# Nanobody swaps against a CobW domain protein

The target is a cobalamin synthesis CobW domain protein from Actinomycetes.

Target sequence: MHTGQAEQGGQGGHVHADSVTVRAAGPVDAAALVDLLEDPPPSAYRIKGVVAVDAGRGARPYVVNVVGRQVHIATGPEGVEPGLVAIGTSLDKAAVRARLEGALRPARGRSTRDGVRRLVQHKRLSV

Starting nanobody, numbered sequentially along the chain: EVQLVESGGGLVQPGGSLRLSCAASGRTFSINGVGWFRQAPGQEREFVALILWSGGGTDYSDSAKGRFTISRDNAKNTVYLQMNSLKPEDTGVYFCAADKLTLDPFSYWGQGTQVTVSS

Predicted structure:
Amino acid sequence: MHTGQAEQGGQGGHVHADSVTVRAAGPVDAAALVDLLEDPPPSAYRIKGVVAVDAGRGARPYVVNVVGRQVHIATGPEGVEPGLVAIGTSLDKAAVRARLEGALRPARGRSTRDGVRRLVQHKRLSV
Amino acid sequence: EVQLVESGGGLVQPGGSLRLSCAASGRTFSINGVGWFRQAPGQEREFVALILWSGGGTDYSDSAKGRFTISRDNAKNTVYLQMNSLKPEDTGVYFCAADKLTLDPFSYWGQGTQVTVSS
């Protein structure tokens, strides 16, 4: 063990952080995504990522952030690896992975009207 | 990469105020969000506040709402945490952290600044 202090990621409260990352294979269903974002695993203090959704004009990337159980969604850039990361102190990793996989299941076409409306509403409320 | 430097911590009496700063340098164009976290002795690190680097979104923990305000000055690449009505339970090391849009679960973290609230 080094006697010096760690620089990146090691100072103070980082040493026991857990994470689960799930990559998206392609565009996802808007309702499935929003279901996760509105009811995140209680052990995760952060969810983030870029996810493509087809809201009727072709698949478009969205940046999603969940912090303090609030959902923030914005139009995202192209070229970012799609997926989600959940971060917490003591995650039930299998349960969290299952939740993320459900949210990222591939869409079979464009998302339902209700799912798209919920996604767009969060984007509007994320100033 | 991104480097973060916190400042503004110190000793303050209950009811007092402090303003923390988190100065970012390096590839700051890649920042997605900046948050403040704190860790009291013997406790796990806890979320305090978040601001998205663009779009203006903010969020606060229940313990911070109504007393703390997060803000940013993008011209200075700096995020602030204004802490009012401080209580002894706010004592701890305050860290700022930045993340990117990548799937890397780790963000950049500063070294921390000590805040001590006691008479």

Every structure and outcome here comes from computer prediction of the complex, and none has been measured.

## N32Y

What happens when tyrosine replaces the binder's Asn32 in CDR1?

Prediction: By the model, the candidate is about as likely to bind as the starting design, which remains the running best. Asn32 hydrogen bonds to the target's Asn65, whereas Tyr32 rests against that residue and Val63, and the nanobody shifts its pose. The added packing may simply offset the lost hydrogen bond.

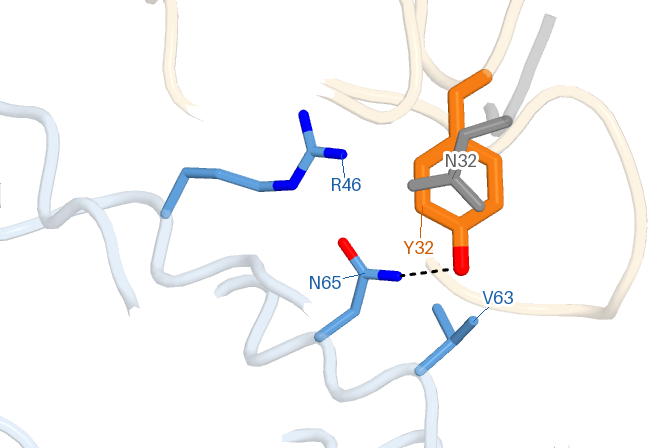
N32Y is shown near the target's Arg46, Val63 and Asn65, with the old side chain gray, the new one orange and target residues blue. In every panel, a dashed line is a polar contact in that particular model; only those that persist from model to model count as bonds in the text.

## G56L

How does leucine fare in place of Gly56 in CDR2?

Prediction: This candidate is more likely to bind, by the model, and becomes the running best. Gly56 has no consistent contact with the target, while Leu56 reaches the target's last residue, Val127. A nonpolar side chain suits that valine, but the pose also moves, so the gain may not come from this contact alone.

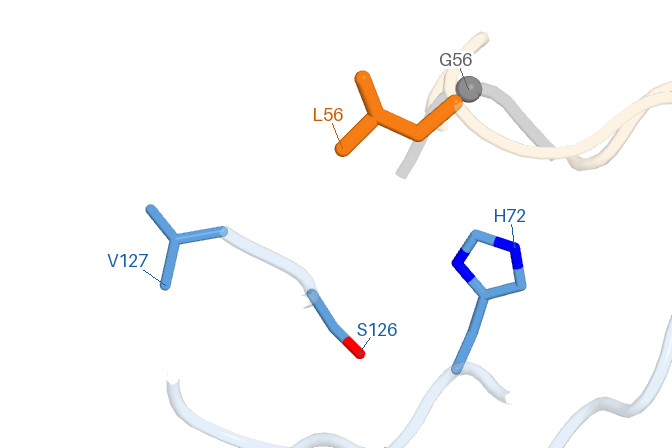
G56L is shown near the target's His72, Ser126 and Val127, with the old binder laid onto the new pose.

## L56I

Does it matter if the binder's new Leu56 becomes isoleucine?

Prediction: The modelled likelihood of binding hardly changes, and Leu56 stays. Where leucine sits against the target's Val127, isoleucine only grazes Val127 and His72. Close packing on that valine therefore seems dispensable.

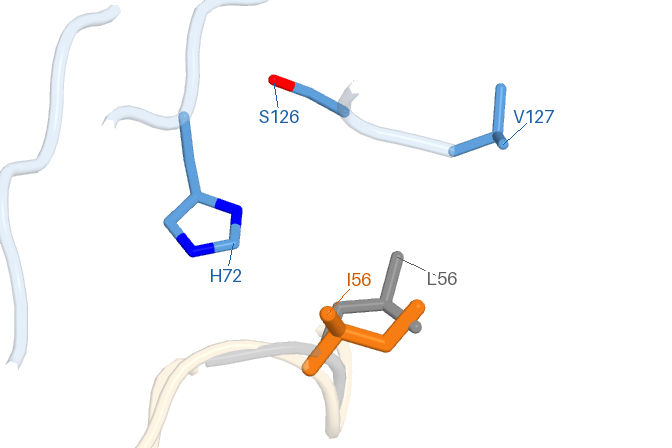
L56I is shown with the target's His72, Ser126 and Val127.

## L56M

And what about methionine at the same CDR2 position?

Prediction: The model rates it about as likely to bind as the running best, which keeps leucine. Met56 exchanges the packing on the target's Val127 for light touches on Gln70, His72 and Val127. With three nonpolar residues performing alike, having such a side chain, or losing glycine's flexibility, may matter more than an exact fit.

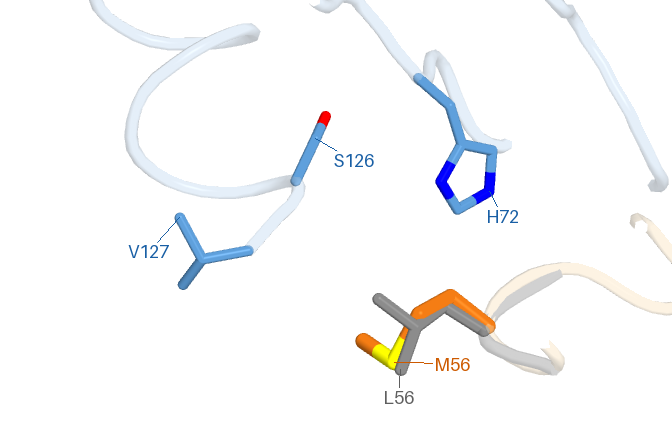
L56M is shown with the target's His72, Ser126 and Val127.

## L52E

What does glutamate do in place of the binder's Leu52 in CDR2?

Prediction: It leaves the nanobody less likely to bind, by the model, and is dropped. Leu52 lies across the target's Asn65, Val67 and His72, and Glu52 loses the histidine. In CDR3, the backbone of Pro105 also loses its hydrogen bond to the target's Lys48. A charge is probably costly to bury beside valine without a partner.

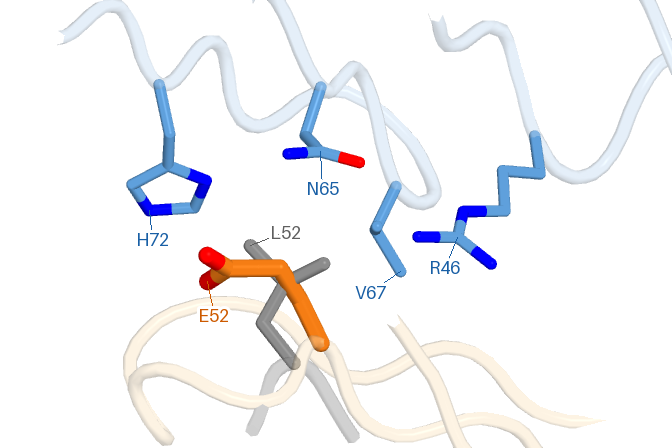
L52E is shown with the target's Arg46, Asn65, Val67 and His72.

## L52R and P105L

What follows from arginine at CDR2 position 52 together with leucine at CDR3 position 105?

Prediction: The pair is far less likely to bind, by the model, and neither swap is kept. In the running best, Leu52 covers the target's Asn65, Val67 and His72, while Pro105 contacts the target's Ser19 and Ile87 and makes a backbone hydrogen bond to Lys48. The candidate cannot be placed reliably, so its contacts are unknown. Arginine may disrupt a hydrophobic contact, or losing proline may loosen CDR3, but the two effects cannot be separated.

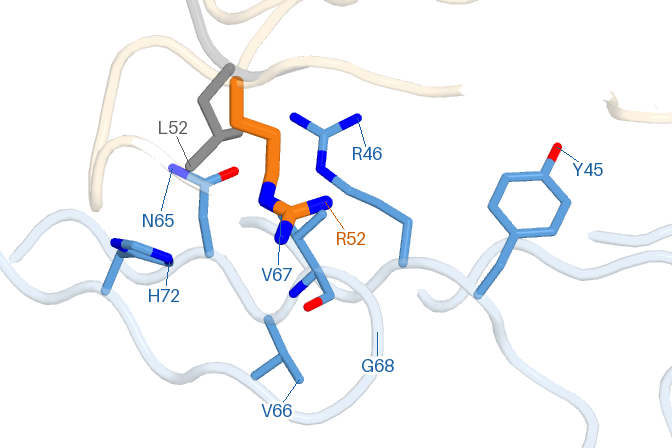
L52R is shown near the target's Arg46, Asn65, Val67 and His72, with the variant laid onto the earlier design's pose.

## G57V

How does the model respond to valine in place of Gly57 in CDR2?

Prediction: Binding becomes far less likely, and the running best keeps glycine. Gly57 only brushes the target's Val67, Gln70 and His72, whereas Val57 presses against Val67 and Gln70. Across the interface, however, the binder's Pro105 loses the target's Ser19 and its Phe106 loses the target's Ile87. Valine's particular shape or backbone preference may unsettle the fit enough to outweigh the local packing.

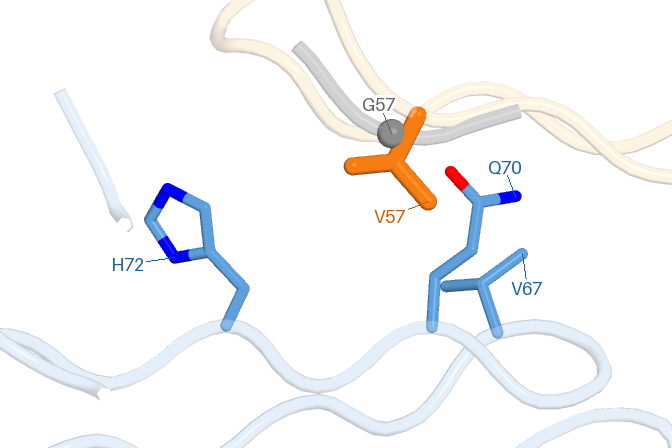
G57V is shown with the target's Val67, Gln70 and His72.

## N32R

What comes of swapping Asn32 in CDR1 for arginine?

Prediction: The chance of binding stays about level in the model, so Asn32 remains. Arg32 gives up the hydrogen bond to the target's Asn65 and just skims its Arg46. The binder's Leu101 gains contact with the target's Val80, but Phe106 loses the target's Ile87, and the backbones of Leu103 and Pro105 lose hydrogen bonds to the target's Thr21 and Lys48. As with tyrosine, the bond to Asn65 appears replaceable.

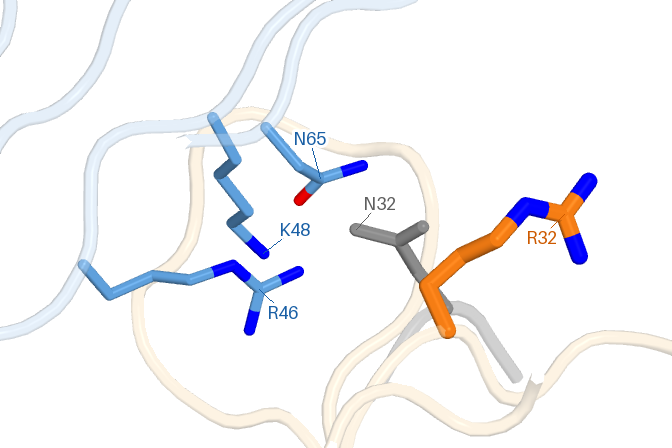
N32R is shown with the target's Arg46, Lys48 and Asn65.

## P105E

What is the effect of glutamate at the binder's Pro105 in CDR3?

Prediction: By the model, this candidate is less likely to bind, and proline stays. Glu105 still contacts the target's Ser19 and adds a hydrogen bond to it, but loses proline's packing on Ile87 and backbone bond to Lys48. A rigid, nonpolar ring plausibly serves this spot better than a flexible, charged side chain.

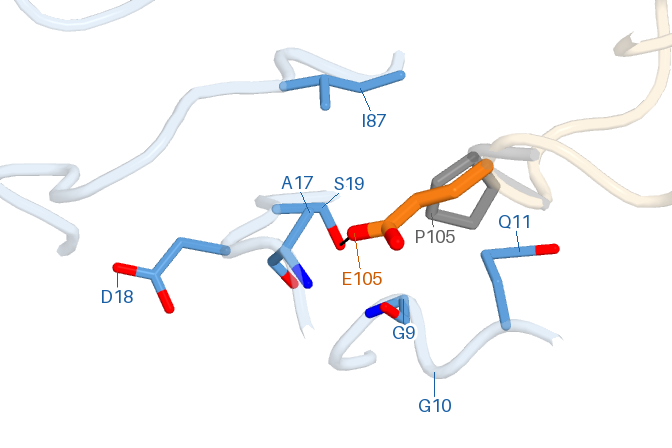
P105E is shown with nearby target residues including Asp18, Ser19 and Ile87.

## D99R

What happens when the charge at CDR3 position 99 is reversed?

Prediction: The nanobody is far less likely to bind, by the model, and the swap is discarded. The binder's Asp99 forms salt bridges with the target's Arg46 and Lys48 and also lies against the lysine. With Arg99, no dependable arrangement of the complex emerges. The likely cause is that a longer, positive side chain turns attraction into repulsion.

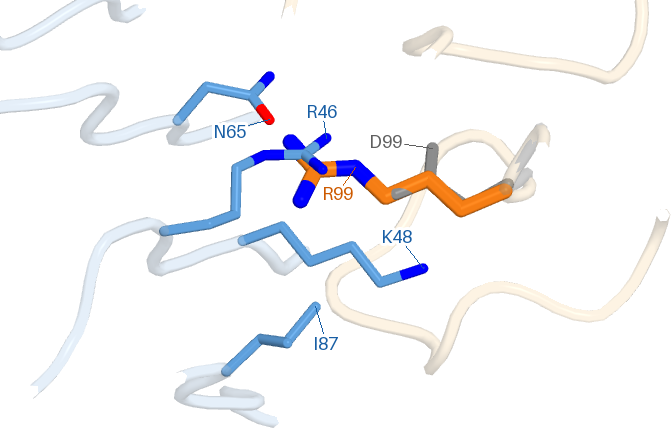
D99R is shown near the target's Arg46, Lys48, Asn65 and Ile87, with the variant laid onto the earlier design's pose.

## F106I

How does isoleucine compare with the binder's Phe106 in CDR3?

Prediction: With isoleucine the design is more likely to bind, by the model, so F106I joins G56L in the running best. Phe106 sits against the target's Ile87, whereas Ile106 only brushes the target's His16. The backbones of the binder's Leu103 and Pro105 also lose hydrogen bonds to the target's Thr21 and Lys48. These contacts do not explain the gain, though a smaller side chain might let the loop settle more easily.

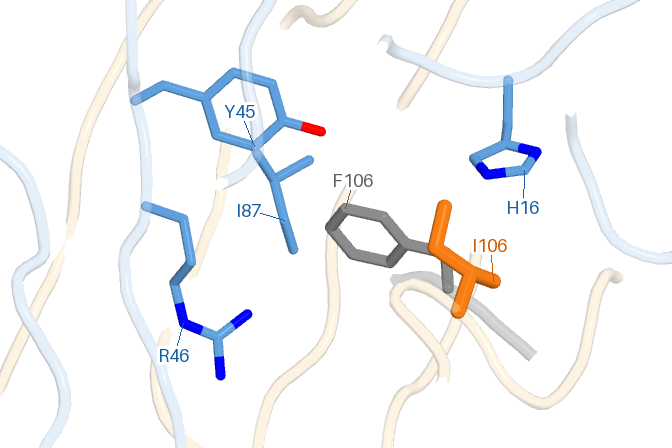
F106I is shown with the target's His16, Tyr45, Arg46 and Ile87.

## L103F

What changes when Leu103 in CDR3 becomes phenylalanine?

Prediction: The candidate is about as likely to bind as the running best, by the model, and leucine is retained. Both side chains contact the target's Thr21, Glu81, Gly83 and Val85, and the ring also reaches Arg23. Meanwhile, the binder's Phe37 and Pro105 lose the target's Tyr45 and Ser19, respectively. This site seems to accept either hydrophobic residue without rewarding extra bulk.

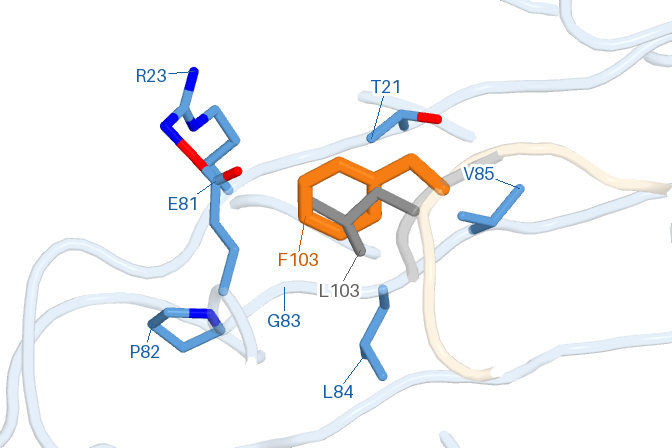
L103F is shown with target residues including Thr21, Arg23, Glu81, Gly83 and Val85.

## I106Y

Where does tyrosine in place of the binder's Ile106 leave the design?

Prediction: It is less likely to bind, by the model, and Ile106 stays. A faint contact with the target's His16 gives way to faint ones with Arg46 and Ile87. These explain little, but both aromatic residues trail isoleucine here, which suggests a preference for a smaller aliphatic side chain.

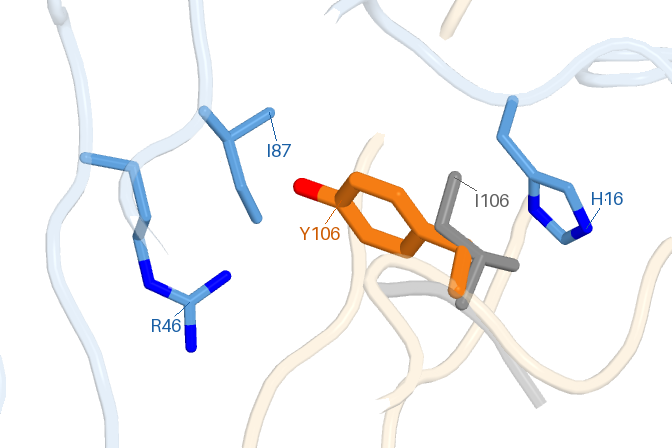
I106Y is shown with the target's His16, Arg46 and Ile87.

## L52E with Ile106 in place

How does glutamate at CDR2 position 52 fare now that the running best carries F106I?

Prediction: The model finds the candidate far less likely to bind, and Leu52 is kept. Of leucine's target partners Asn65, Val67 and His72, glutamate retains only Asn65, and the binder's Leu101 loses the target's Val50. A setback in both backgrounds supports the idea that this patch prefers nonpolar cover.

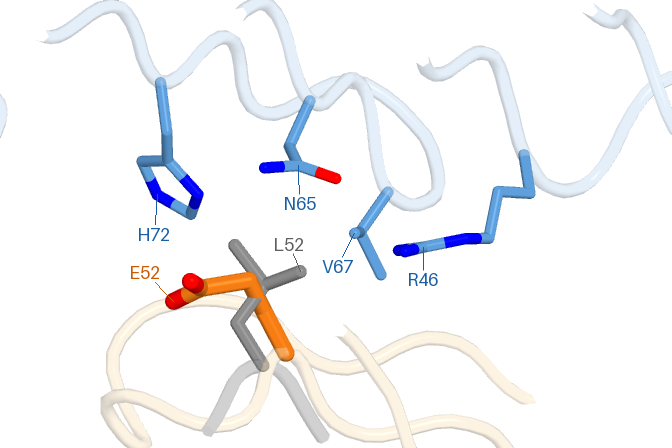
L52E is shown in the Ile106 background with the target's Arg46, Asn65, Val67 and His72.

## G57P and L101F

What results from proline at CDR2 position 57 combined with phenylalanine at CDR3 position 101?

Prediction: Together they make the nanobody more likely to bind, by the model, and both enter the running best. Gly57 grazes the target's Val67 and His72, while Pro57 settles against both and Gln70. Phe101 keeps leucine's contacts with the target's Val63 and Pro77 but loses Val50. The binder's Phe37, Leu56 and Leu103 lose the target's Tyr45, Val127 and Val85, respectively.

Proline may hold CDR2 in a useful shape that valine does not, and the phenyl ring may suit its nonpolar neighbors. Neither swap is tested alone, so neither can take the credit.

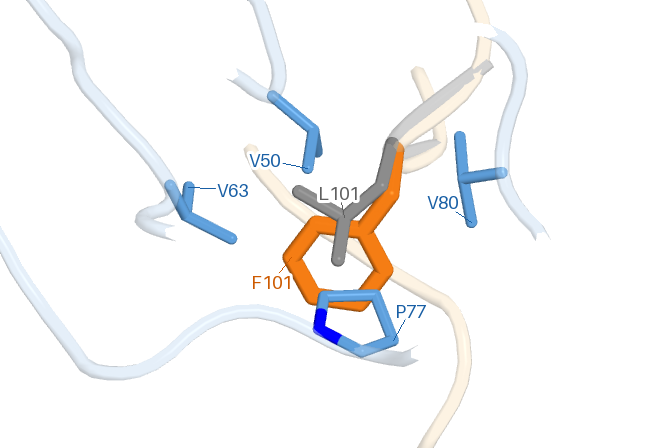
L101F is shown with the target's Val50, Val63, Pro77 and Val80.

## What does this target want from a binder?

The overall best design carries G56L, G57P, L101F and F106I. By the model, it is far more likely to bind than the starting nanobody, and its interface is predicted with confidence.

Final sequence: EVQLVESGGGLVQPGGSLRLSCAASGRTFSINGVGWFRQAPGQEREFVALILWSGLPTDYSDSAKGRFTISRDNAKNTVYLQMNSLKPEDTGVYFCAADKFTLDPISYWGQGTQVTVSS

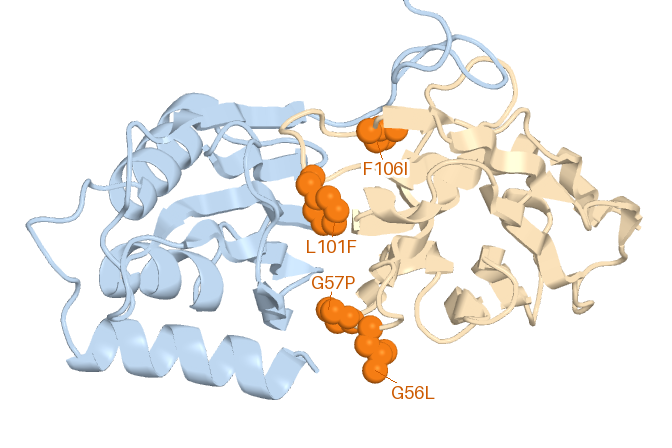
The final complex is shown with the target pale blue, the binder pale orange and the side chains that differ from the start as orange spheres.

In CDR3, the predictions favor an acidic residue at position 99, paired with the target's Arg46 and Lys48, while the backbones of the binder's Lys100, Thr102 and Asp104 hydrogen bond to that lysine. Hydrophobic side chains surround this polar center: Phe101 on the target's Val63 and Pro77, leucine or phenylalanine at 103 by its Thr21 and Gly83, and Pro105 on its Ile87. Isoleucine is preferred at 106, despite making little direct contact.

In CDR2, they favor Leu52 over the target's Asn65, Val67 and His72, with Pro57 alongside, at least when paired with Phe101. Leucine, isoleucine and methionine serve about equally at 56, and CDR1 position 32 is similarly tolerant. The framework's Phe37, Glu44, Arg45 and Trp109 meet the target around Val15 and His16, though no swap tests their importance.

The predictions disfavor arginine at binder position 99, glutamate at 52 or 105, valine at 57, aromatic rings at 106, and the combination of L52R with P105L.